Target, a DUF1877 family protein from Verrucomicrobiaceae (possibly a single domain of it): MLFPEDDTEFEAGRYLDIDKSWQIIHFLLTGDALDGDEPLCNAVMGGTEIGDVEVVYGPARFLLPEQVVEVATALTSISEDELWNRFDIEAARKAEIYPQGWTGSETDRSYVLNHFKCLKTYFVDAANAQEPVILYLS

Starting design, a 67-residue minibinder: MKTLLEIVFEYLELFRSGDYSEEKIESYKELVRNNNASKEEREKVLELLDYVEESKKGKAFLVIKIQ

This is the structural model for those sequences.
């Protein structure tokens, strides 16, 4: 079994699902659709590949606790408003950011920033616990 | 044959459920050592398994869904 099977892990904060916000958050953090500079590129993508079995956007990856701390520190330096101020509708369209159709509406803003807040909290909690993180794109 | 990813998730489940022993931990490390992935990939996964064993805390996951 590659995925958790019950809601207990979500209630314990062990699994975070950021839904379709993954690529726009990555893009806003790094300025790149798939790559970017450490540490922020490791918040959604990046890390060390676990084998070579490909899922839709490559194999699962892991971050060791030292990397998790670096990511958490970088994420806490960026407020929600600062992140959203980076939004550029034409840049997102040109980069073909999944699932496409980002308009910068208040609906888009709330959706993306709610997940960004969850992502930040997840990394801060993992860093405080000195835990590794597994990044899985299905 | 299990993939490295399957081995990692099963290994983490031992610690989530509290169902780990020295024998079970070592059996998963042996599955990694005998995996058909490259030596480099196997060694990196063993590093992760060692971190989890020493911390007893390797239950954090980030699951990102895409369509």
């Amino acid at each position: 079994m590659l995925f958790p099977e019950d809601d207990t892990e979500f209630e314990a904060g062990r699994y975070l699902d950021i839904d379709k916000s993954w690529q726009i958050i990555h893009f806003l953090l790094t300025g790149d659709a798939l790559d970017g500079d450490e540490p922020l590129c490791n918040a959604v993508m990046g890390g060390t590949e676990i084998g070579d079995v490909e899922v839709v956007y490559g194999p699962a990856r892991f971050l060791l606790p030292e990397q998790v701390v670096e990511v958490a520190t970088a994420l806490t330096s960026i407020s929600e408003d600062e992140l959203w101020n980076r939004f550029d509708i034409e840049a997102a369209r040109k980069a073909e950011i999944y699932p496409q159709g980002w308009t910068g509406s208040e609906t888009d803003r709330s959706y993306v920033l709610n997940h960004f807040k969850c992502l930040k909290t997840y990394f801060v909690d993992a860093a405080n616990a000195q835990e590794p993180v597994i990044l899985y794109l299905s | 044959m299990k993939t490295l990813l399957e081995i990692v998730f099963e290994y983490l489940e031992l610690f989530r459920s509290g169902d780990y022993s020295e024998e079970k931990i070592e059996s998963y490390k042996e599955l990694v050592r005998n995996n058909n992935a490259s030596k480099e990939e196997r060694e990196k996964v063993l590093e992760l398994l060692d971190y989890v064993e020493e911390s007893k805390k390797g239950k954090a996951f980030l699951v990102i869904k895409i369509q």

The site centres on a target strand running from Val133 to Leu137. The binder's own short strand and tail lie along it, with Leu62 reaching a hydrophobic pocket formed by target Leu16, Leu119 and Leu135, and the tail passing target Trp22 and Tyr57. Binder helices 1 and 3 cover a neighbouring surface that includes target Ile50, Phe62, Leu64 and Pro132. All structures and outcomes here are computed by modelling, and none is measured in an assay.

## Trial 1: position 41

What does E41D, in binder helix 3, do to the starting design?

Result: The edit comes out ahead in the prediction and becomes the running best. Glu41 lies against target Gly51, close to the negative charge of target Asp52. The shorter Asp41 only grazes Gly51 and is no longer near Asp52, which probably eases repulsion. Binder Lys59 also gains a salt bridge to target Asp125.

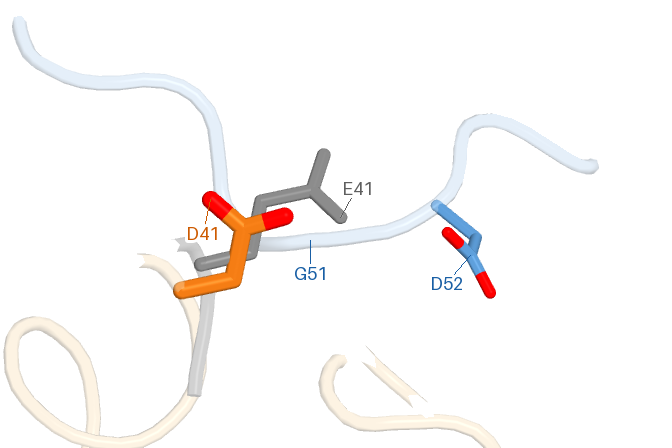
E41D near target Gly51 and Asp52, with the old side chain gray, the new one orange and target residues blue. Throughout, dashed lines are the polar contacts of just the one model drawn; the text follows the consensus of the predictions, so the two can differ.

## Trial 2: position 55

How does the design respond to S55P, late in helix 3?

Result: The modelled interface deteriorates, and Ser55 stays. Serine brushes target Glu131, while proline makes no lasting contact. Proline lacks a backbone NH and may distort the helix, which could explain why binder Lys59 loses its salt bridge to target Asp125.

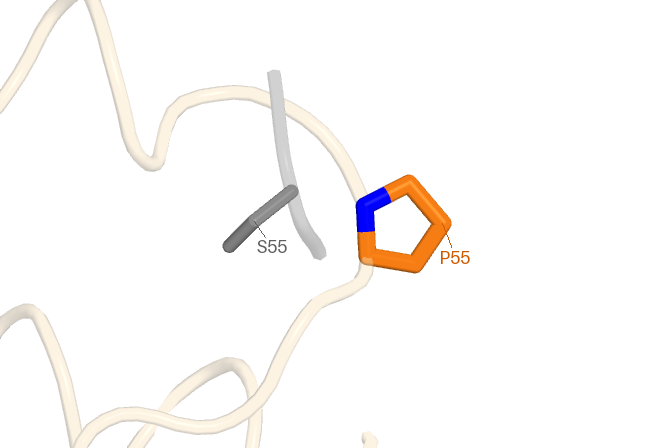
S55P, with the old binder laid onto the new pose and no target residue near enough to draw.

## Trial 3: positions 44 and 66

What follows from K44N in helix 3 together with I66S in the tail?

Result: The design is expected to be a stronger binder, and both edits join the running best. Asn44 rests on target Thr48 and Phe62, as lysine does. Ser66 gives up isoleucine's contact with target Trp22 and its backbone pairing with Ser138, stays beside Tyr57 and Leu137, and hydrogen-bonds through its backbone to Tyr98. These contacts do not clearly explain the gain or assign it to either edit.

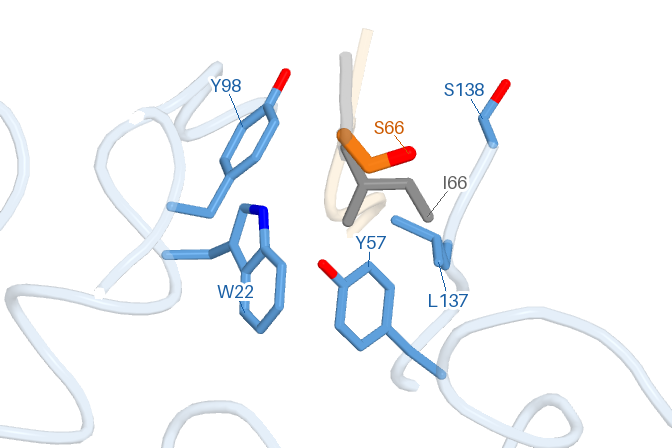
I66S among target Trp22, Tyr57, Tyr98, Leu137 and Ser138.

## Trial 4: positions 57 and 62

What happens with K57S in the loop before the binder's strand and L62D in the strand itself?

Result: The modelled interface improves greatly, and both edits are carried forward. Ser57 hydrogen-bonds to target Glu131, which Lys57 only skims. Where Leu62 fills the hydrophobic pocket, Asp62 sits outside it, pairing with the backbone of target Leu16 and hydrogen-bonding to Ser138.

The binder settles into a new position. Its Phe61 takes over the pocket and the backbone pairing with target Ile134 and Tyr136, while its Val8 and Leu48 reach Ile134. Burying a charge is costly, so aspartate may push the strand into this new register, although the edits are not tested separately.

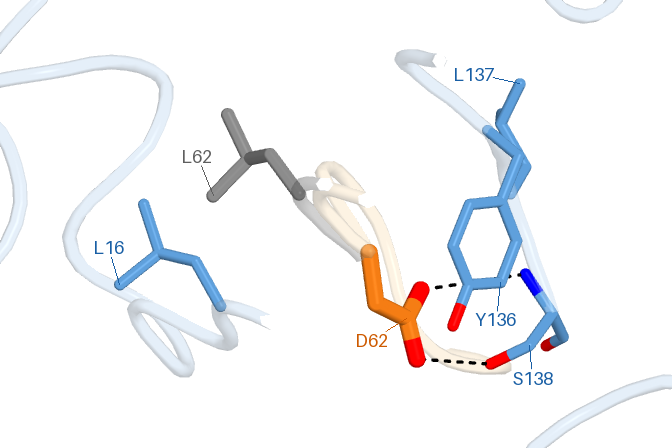
L62D near target Leu16, Tyr136, Leu137 and Ser138, with the old binder laid onto the new pose.

## Trial 5: positions 41 and 66

How do D41E in helix 3 and S66V in the tail fare together?

Result: The pair comes out behind in the prediction and is dropped. Either acid at position 41 touches target Gly51. Ser66 now hydrogen-bonds to the backbone of target Ser138, whereas Val66 has no persistent contact. Losing that anchor may matter, but the return of Glu41 could also contribute.

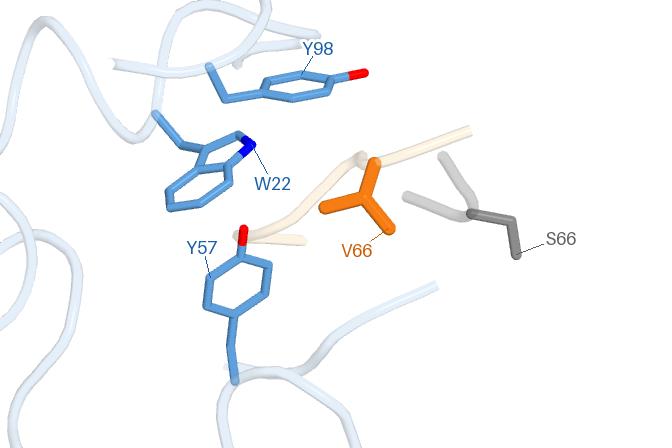
S66V with target Trp22, Tyr57 and Tyr98, the old binder laid onto the new pose.

## Trial 6: position 6

What is the effect of E6Q, in helix 1?

Result: The prediction is essentially unchanged, and the running best keeps Glu6. Glutamate lies against target Leu2, and glutamine touches it only lightly. Neither the charge nor this contact seems to count for much.

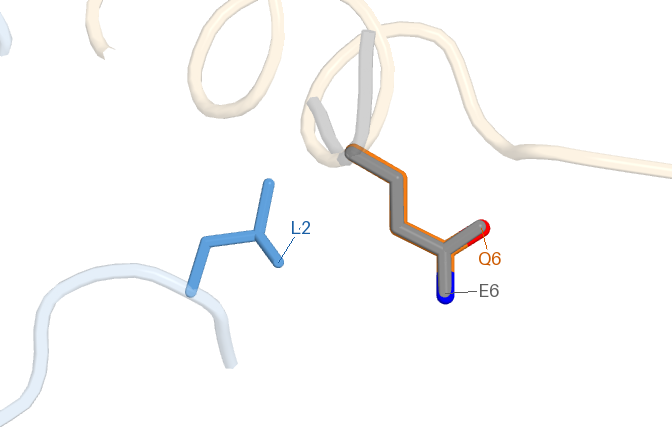
E6Q beside target Leu2.

## Trial 7: positions 61 and 64

What comes of F61L in the strand combined with I64T in the tail?

Result: This variant is expected to be a weaker binder, so neither edit is kept. Leu61 meets the same target residues as phenylalanine (Leu16, Ile18, Leu119, Tyr122 and Leu135), though its backbone loses a hydrogen bond to Tyr122. Thr64 retains isoleucine's contacts with target Trp22, Tyr57 and Leu137. Both replacements offer less nonpolar surface, so either or both may fill their sites less well.

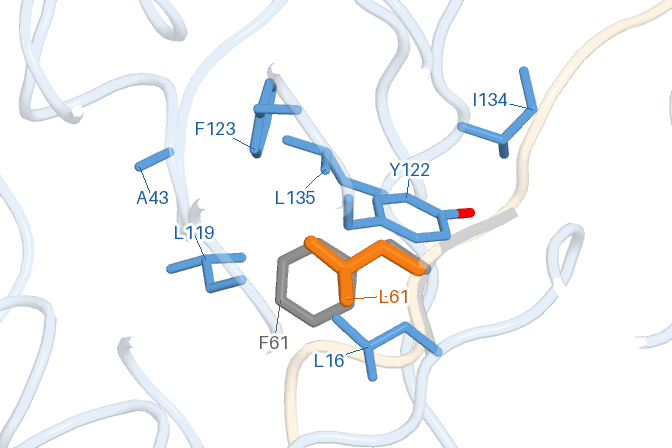
F61L among target Leu16, Leu119, Tyr122, Ile134 and Leu135.

## Trial 8: position 57

Where does S57G, in the loop, leave the design?

Result: It comes out level in the prediction, and Ser57 is retained. Glycine loses the hydrogen bond to target Glu131 and only grazes that residue and Pro132, while binder Ser55 moves against Glu131. The bond appears dispensable, making it an unlikely main source of the gain in trial 4.

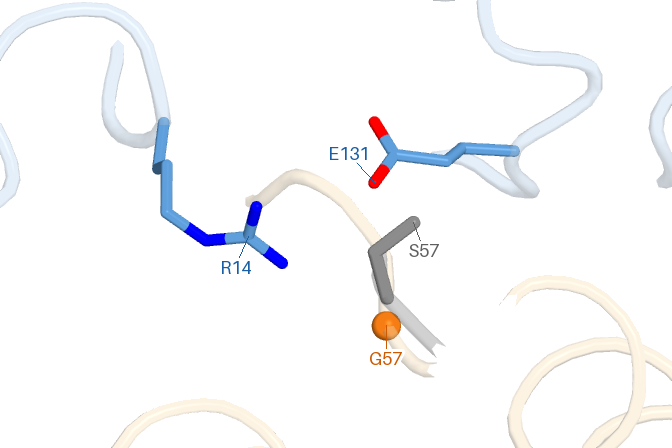
S57G near target Arg14 and Glu131.

## Trial 9: positions 47 and 58

What do E47G in helix 3 and G58A in the loop do as a pair?

Result: The modelled interface deteriorates sharply, and both are discarded. Gly47 loses glutamate's contact with target Leu64. Ala58 presses on target Pro132, which Gly58 only skirts, and binder Val8 leaves target Ile134. Glycine may loosen the helix, or alanine may restrict the turn into the strand; this trial cannot distinguish them.

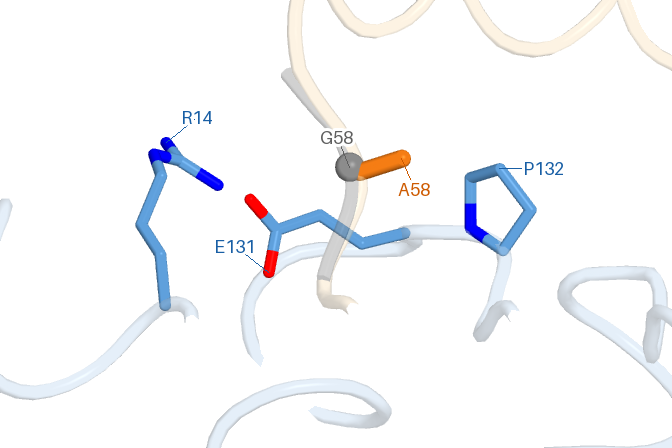
G58A near target Arg14, Glu131 and Pro132.

## Trial 10: position 63

How does V63Q, just past the strand, compare with the running best?

Result: It falls behind in the prediction, and Val63 stays. Valine nestles against target Val44 and Leu135. Glutamine keeps the backbone pairing with target Tyr136 and adds a hydrogen bond to the backbone of Val44, but binder Ser66 loses a bond to target Ser138. The new hydrogen bond probably fails to repay the cost of placing an amide in nonpolar surroundings.

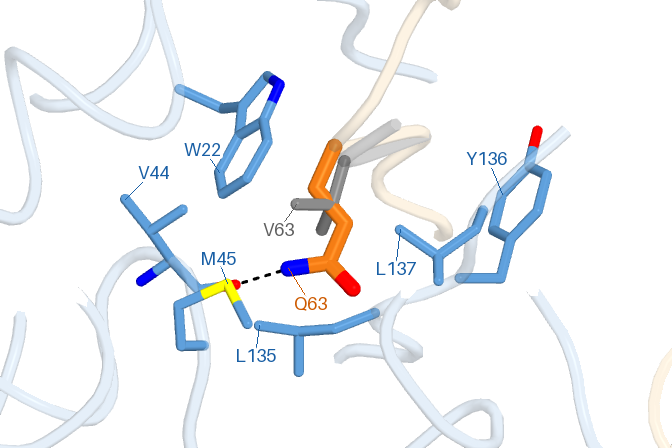
V63Q among target Trp22, Val44, Met45, Leu135 and Tyr136.

## Trial 11: position 64

What changes with I64F, in the tail?

Result: Predicted binding stays about the same, so Ile64 remains. Phenylalanine touches target Trp22, Tyr57 and Leu137 just as isoleucine does, but loses the backbone pairing with Ser138. The patch seems to accept a larger hydrophobic group without rewarding it.

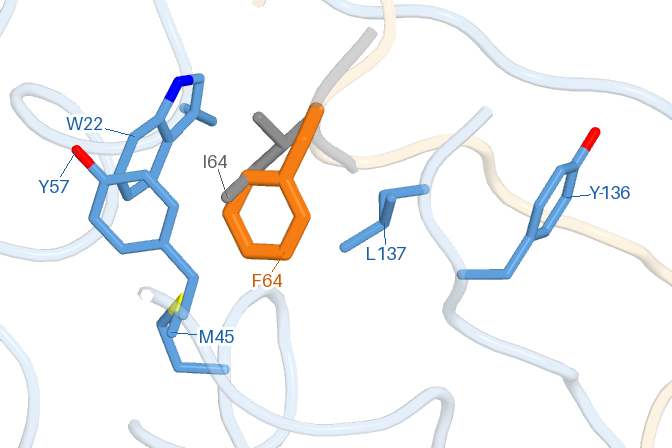
I64F beside target Trp22, Tyr57 and Leu137.

## Trial 12: position 59

What does K59E, at the start of the strand, do?

Result: The design is expected to be a much weaker binder, and the edit is rejected. Lys59 lies along target Tyr122, Asp125 and Ala126, forms a salt bridge with Glu131, and pairs with the backbone of Pro132 and Ile134. Glu59 loses all of this and rests on target Arg14 as the binder moves. Repulsion from Asp125 and Glu131 is a likely contributor.

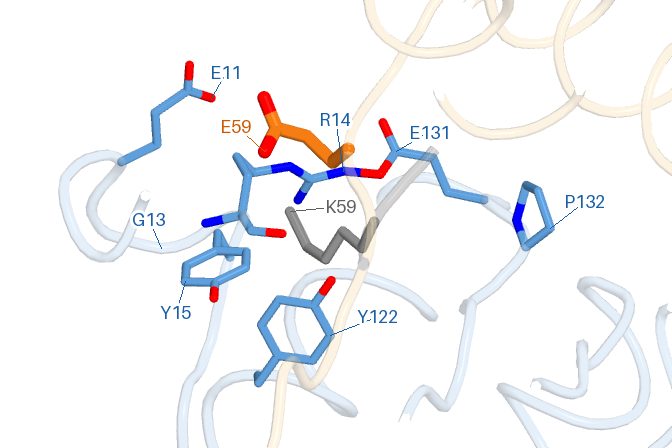
K59E with target Arg14, Tyr122, Glu131 and Pro132.

## Trial 13: position 61

How does the strand respond to F61G?

Result: The variant comes out far behind in the prediction, and Phe61 stays. Glycine has no side chain for the pocket, and its backbone pairs with target Pro132 and Ile134 instead of Ile134 and Tyr136. Binder Val8 and Leu48 also leave Ile134. The ring apparently both fills the pocket and holds the strand in register.

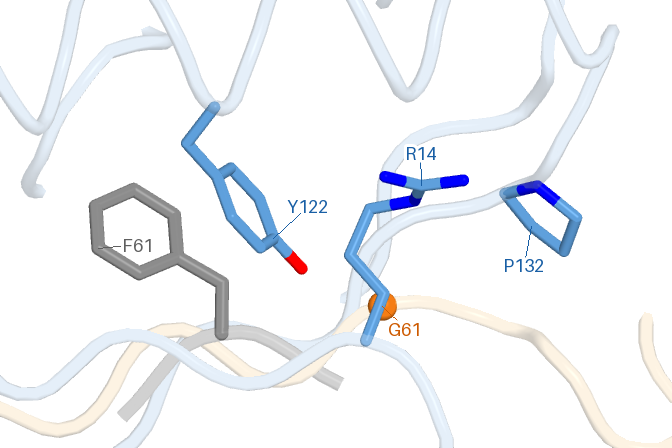
F61G near target Arg14, Tyr122 and Pro132, with the old binder laid onto the new pose.

## Trial 14: position 59

What happens when the strand carries K59Y?

Result: The modelled interface deteriorates severely, and Lys59 is kept. Like glutamate, tyrosine ends up against target Arg14, without the salt bridge to Glu131 or the backbone pairing, and the binder is displaced. Tyrosine is neutral, so repulsion alone cannot explain both results. The site probably favors lysine's slender chain and positive tip.

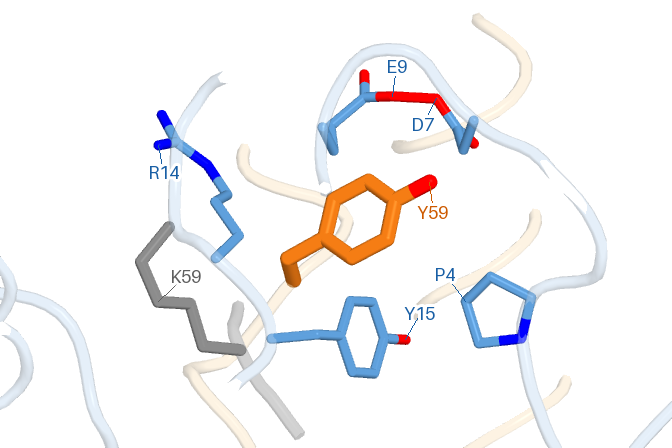
K59Y with target Glu9, Arg14 and Tyr15, the old binder laid onto the new pose.

## Trial 15: positions 9 and 48

How do F9Q in helix 1 and L48V in helix 3 fare together?

Result: A much weaker binder is predicted, and neither edit is adopted. Phe9 touches target Leu2, Phe3 and Tyr136, all of which glutamine lets go. Leu48 spans target Phe62, Pro132 and Ile134, while the shorter valine reaches only Phe62. The binder repositions, plausibly because its helices lose hydrophobic support, though each edit's share is unknown.

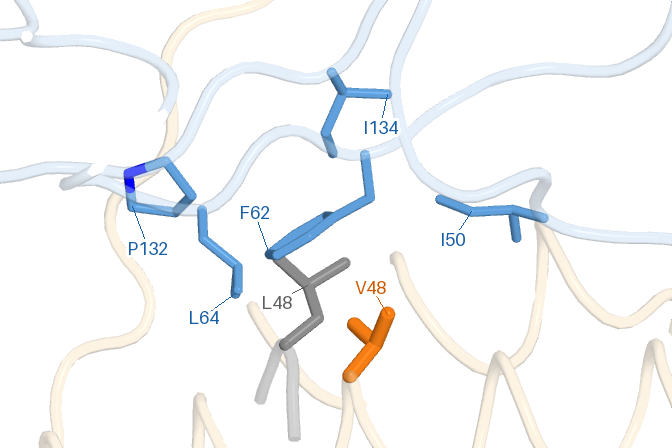
L48V among target Ile50, Phe62, Leu64, Pro132 and Ile134.

## Trial 16: positions 62 and 64

What follows from D62F in the strand with I64V in the tail?

Result: The pair comes out behind in the prediction and is set aside. Phe62 abandons aspartate's bonds to target Ser138 and enters the pocket at Leu16, Leu119 and Leu135, as Leu62 does in the starting design. Val64 loses target Tyr57 and the backbone pairing with Ser138. A hydrophobic residue at 62 seems to restore the earlier register, although the smaller valine may share responsibility for the outcome.

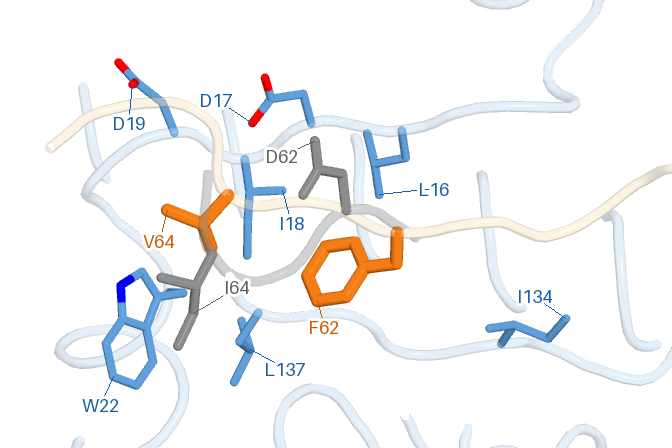
D62F and I64V with target Leu16, Ile18, Trp22, Ile134 and Leu137.

## Trial 17: position 4

What is the effect of L4V, early in helix 1?

Result: The design lands far behind in the prediction, and Leu4 stays. Leucine only brushes target Ile50 and Gly51, and valine actually sits more firmly on Ile50, so local contacts do not explain the drop. Valine is less suited to helices and may disturb the binder's own packing, consistent with binder Val8 losing target Ile134 and binder Lys65 losing target Asp17.

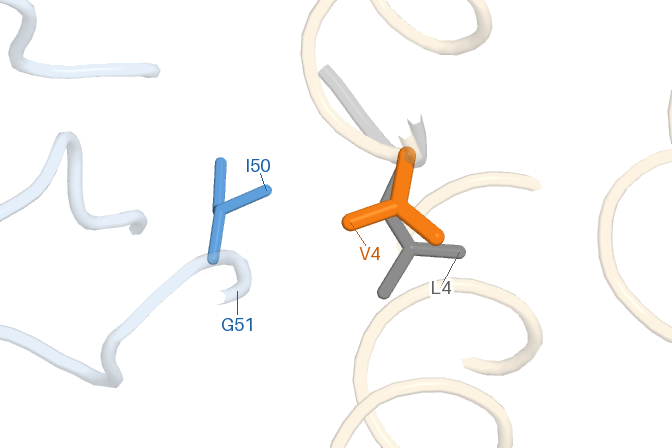
L4V beside target Ile50 and Gly51.

## Trial 18: position 51

What does Y51A, in helix 3, do to the design?

Result: The modelled interface improves, and the edit enters the running best. Tyr51 lies on target Leu64 and Pro65. Alanine gives up Leu64, keeps Pro65 and gains Pro132, while binder Leu12 reaches target Ile134. Removing the bulky ring may let the helices settle closer to the target.

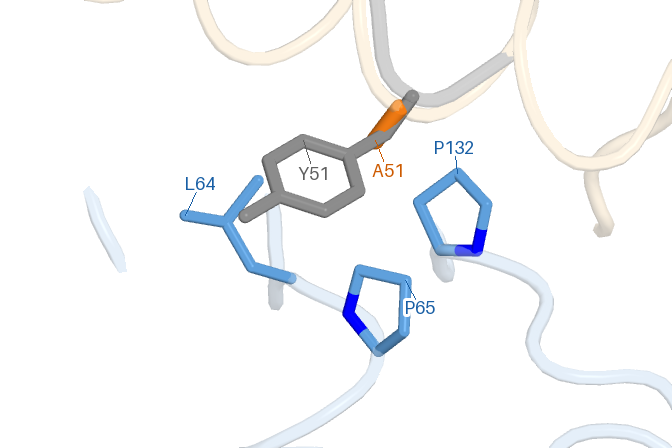
Y51A with target Leu64, Pro65 and Pro132.

## What this target wants

The best design overall carries E41D, K44N, Y51A, K57S, L62D and I66S, and comes out far ahead of the start in the prediction, with a confidently modelled interface.

Final design: MKTLLEIVFEYLELFRSGDYSEEKIESYKELVRNNNASKEDRENVLELLDAVEESKSGKAFDVIKSQ

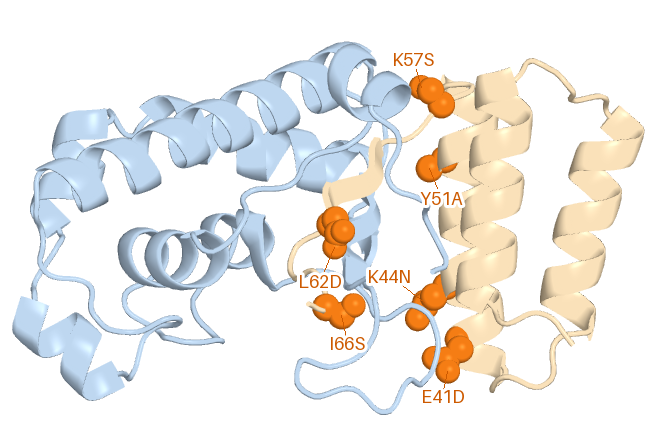
The final complex, with the target pale blue, the binder pale orange and side chains that differ from the start as orange spheres.

The predictions favor a binder strand paired with the target's backbone from Pro132 to Ser138. They favor lysine at binder position 59, beside target Asp125 and Glu131, and phenylalanine at 61, in the pocket of target Leu16, Leu119 and Leu135. Aspartate at 62 appears to keep that register. Position 63 prefers nonpolar valine to glutamine, 64 accepts isoleucine or phenylalanine against target Trp22, and serine at 66 bonds to target Ser138.

On the helices, the predictions favor leucine at 4, the shorter acid at 41 near target Asp52, and small alanine at 51. Phe9, Glu47 and Leu48, along with Gly58 in the loop, are worth keeping, though the evidence comes only from paired edits. Positions 6 and 57 tolerate the changes tried. The models argue against proline at 55, replacing Lys59 with an acid or an aromatic ring, and emptying the pocket at 61, and they suggest avoiding a hydrophobic residue at 62 that competes for that pocket.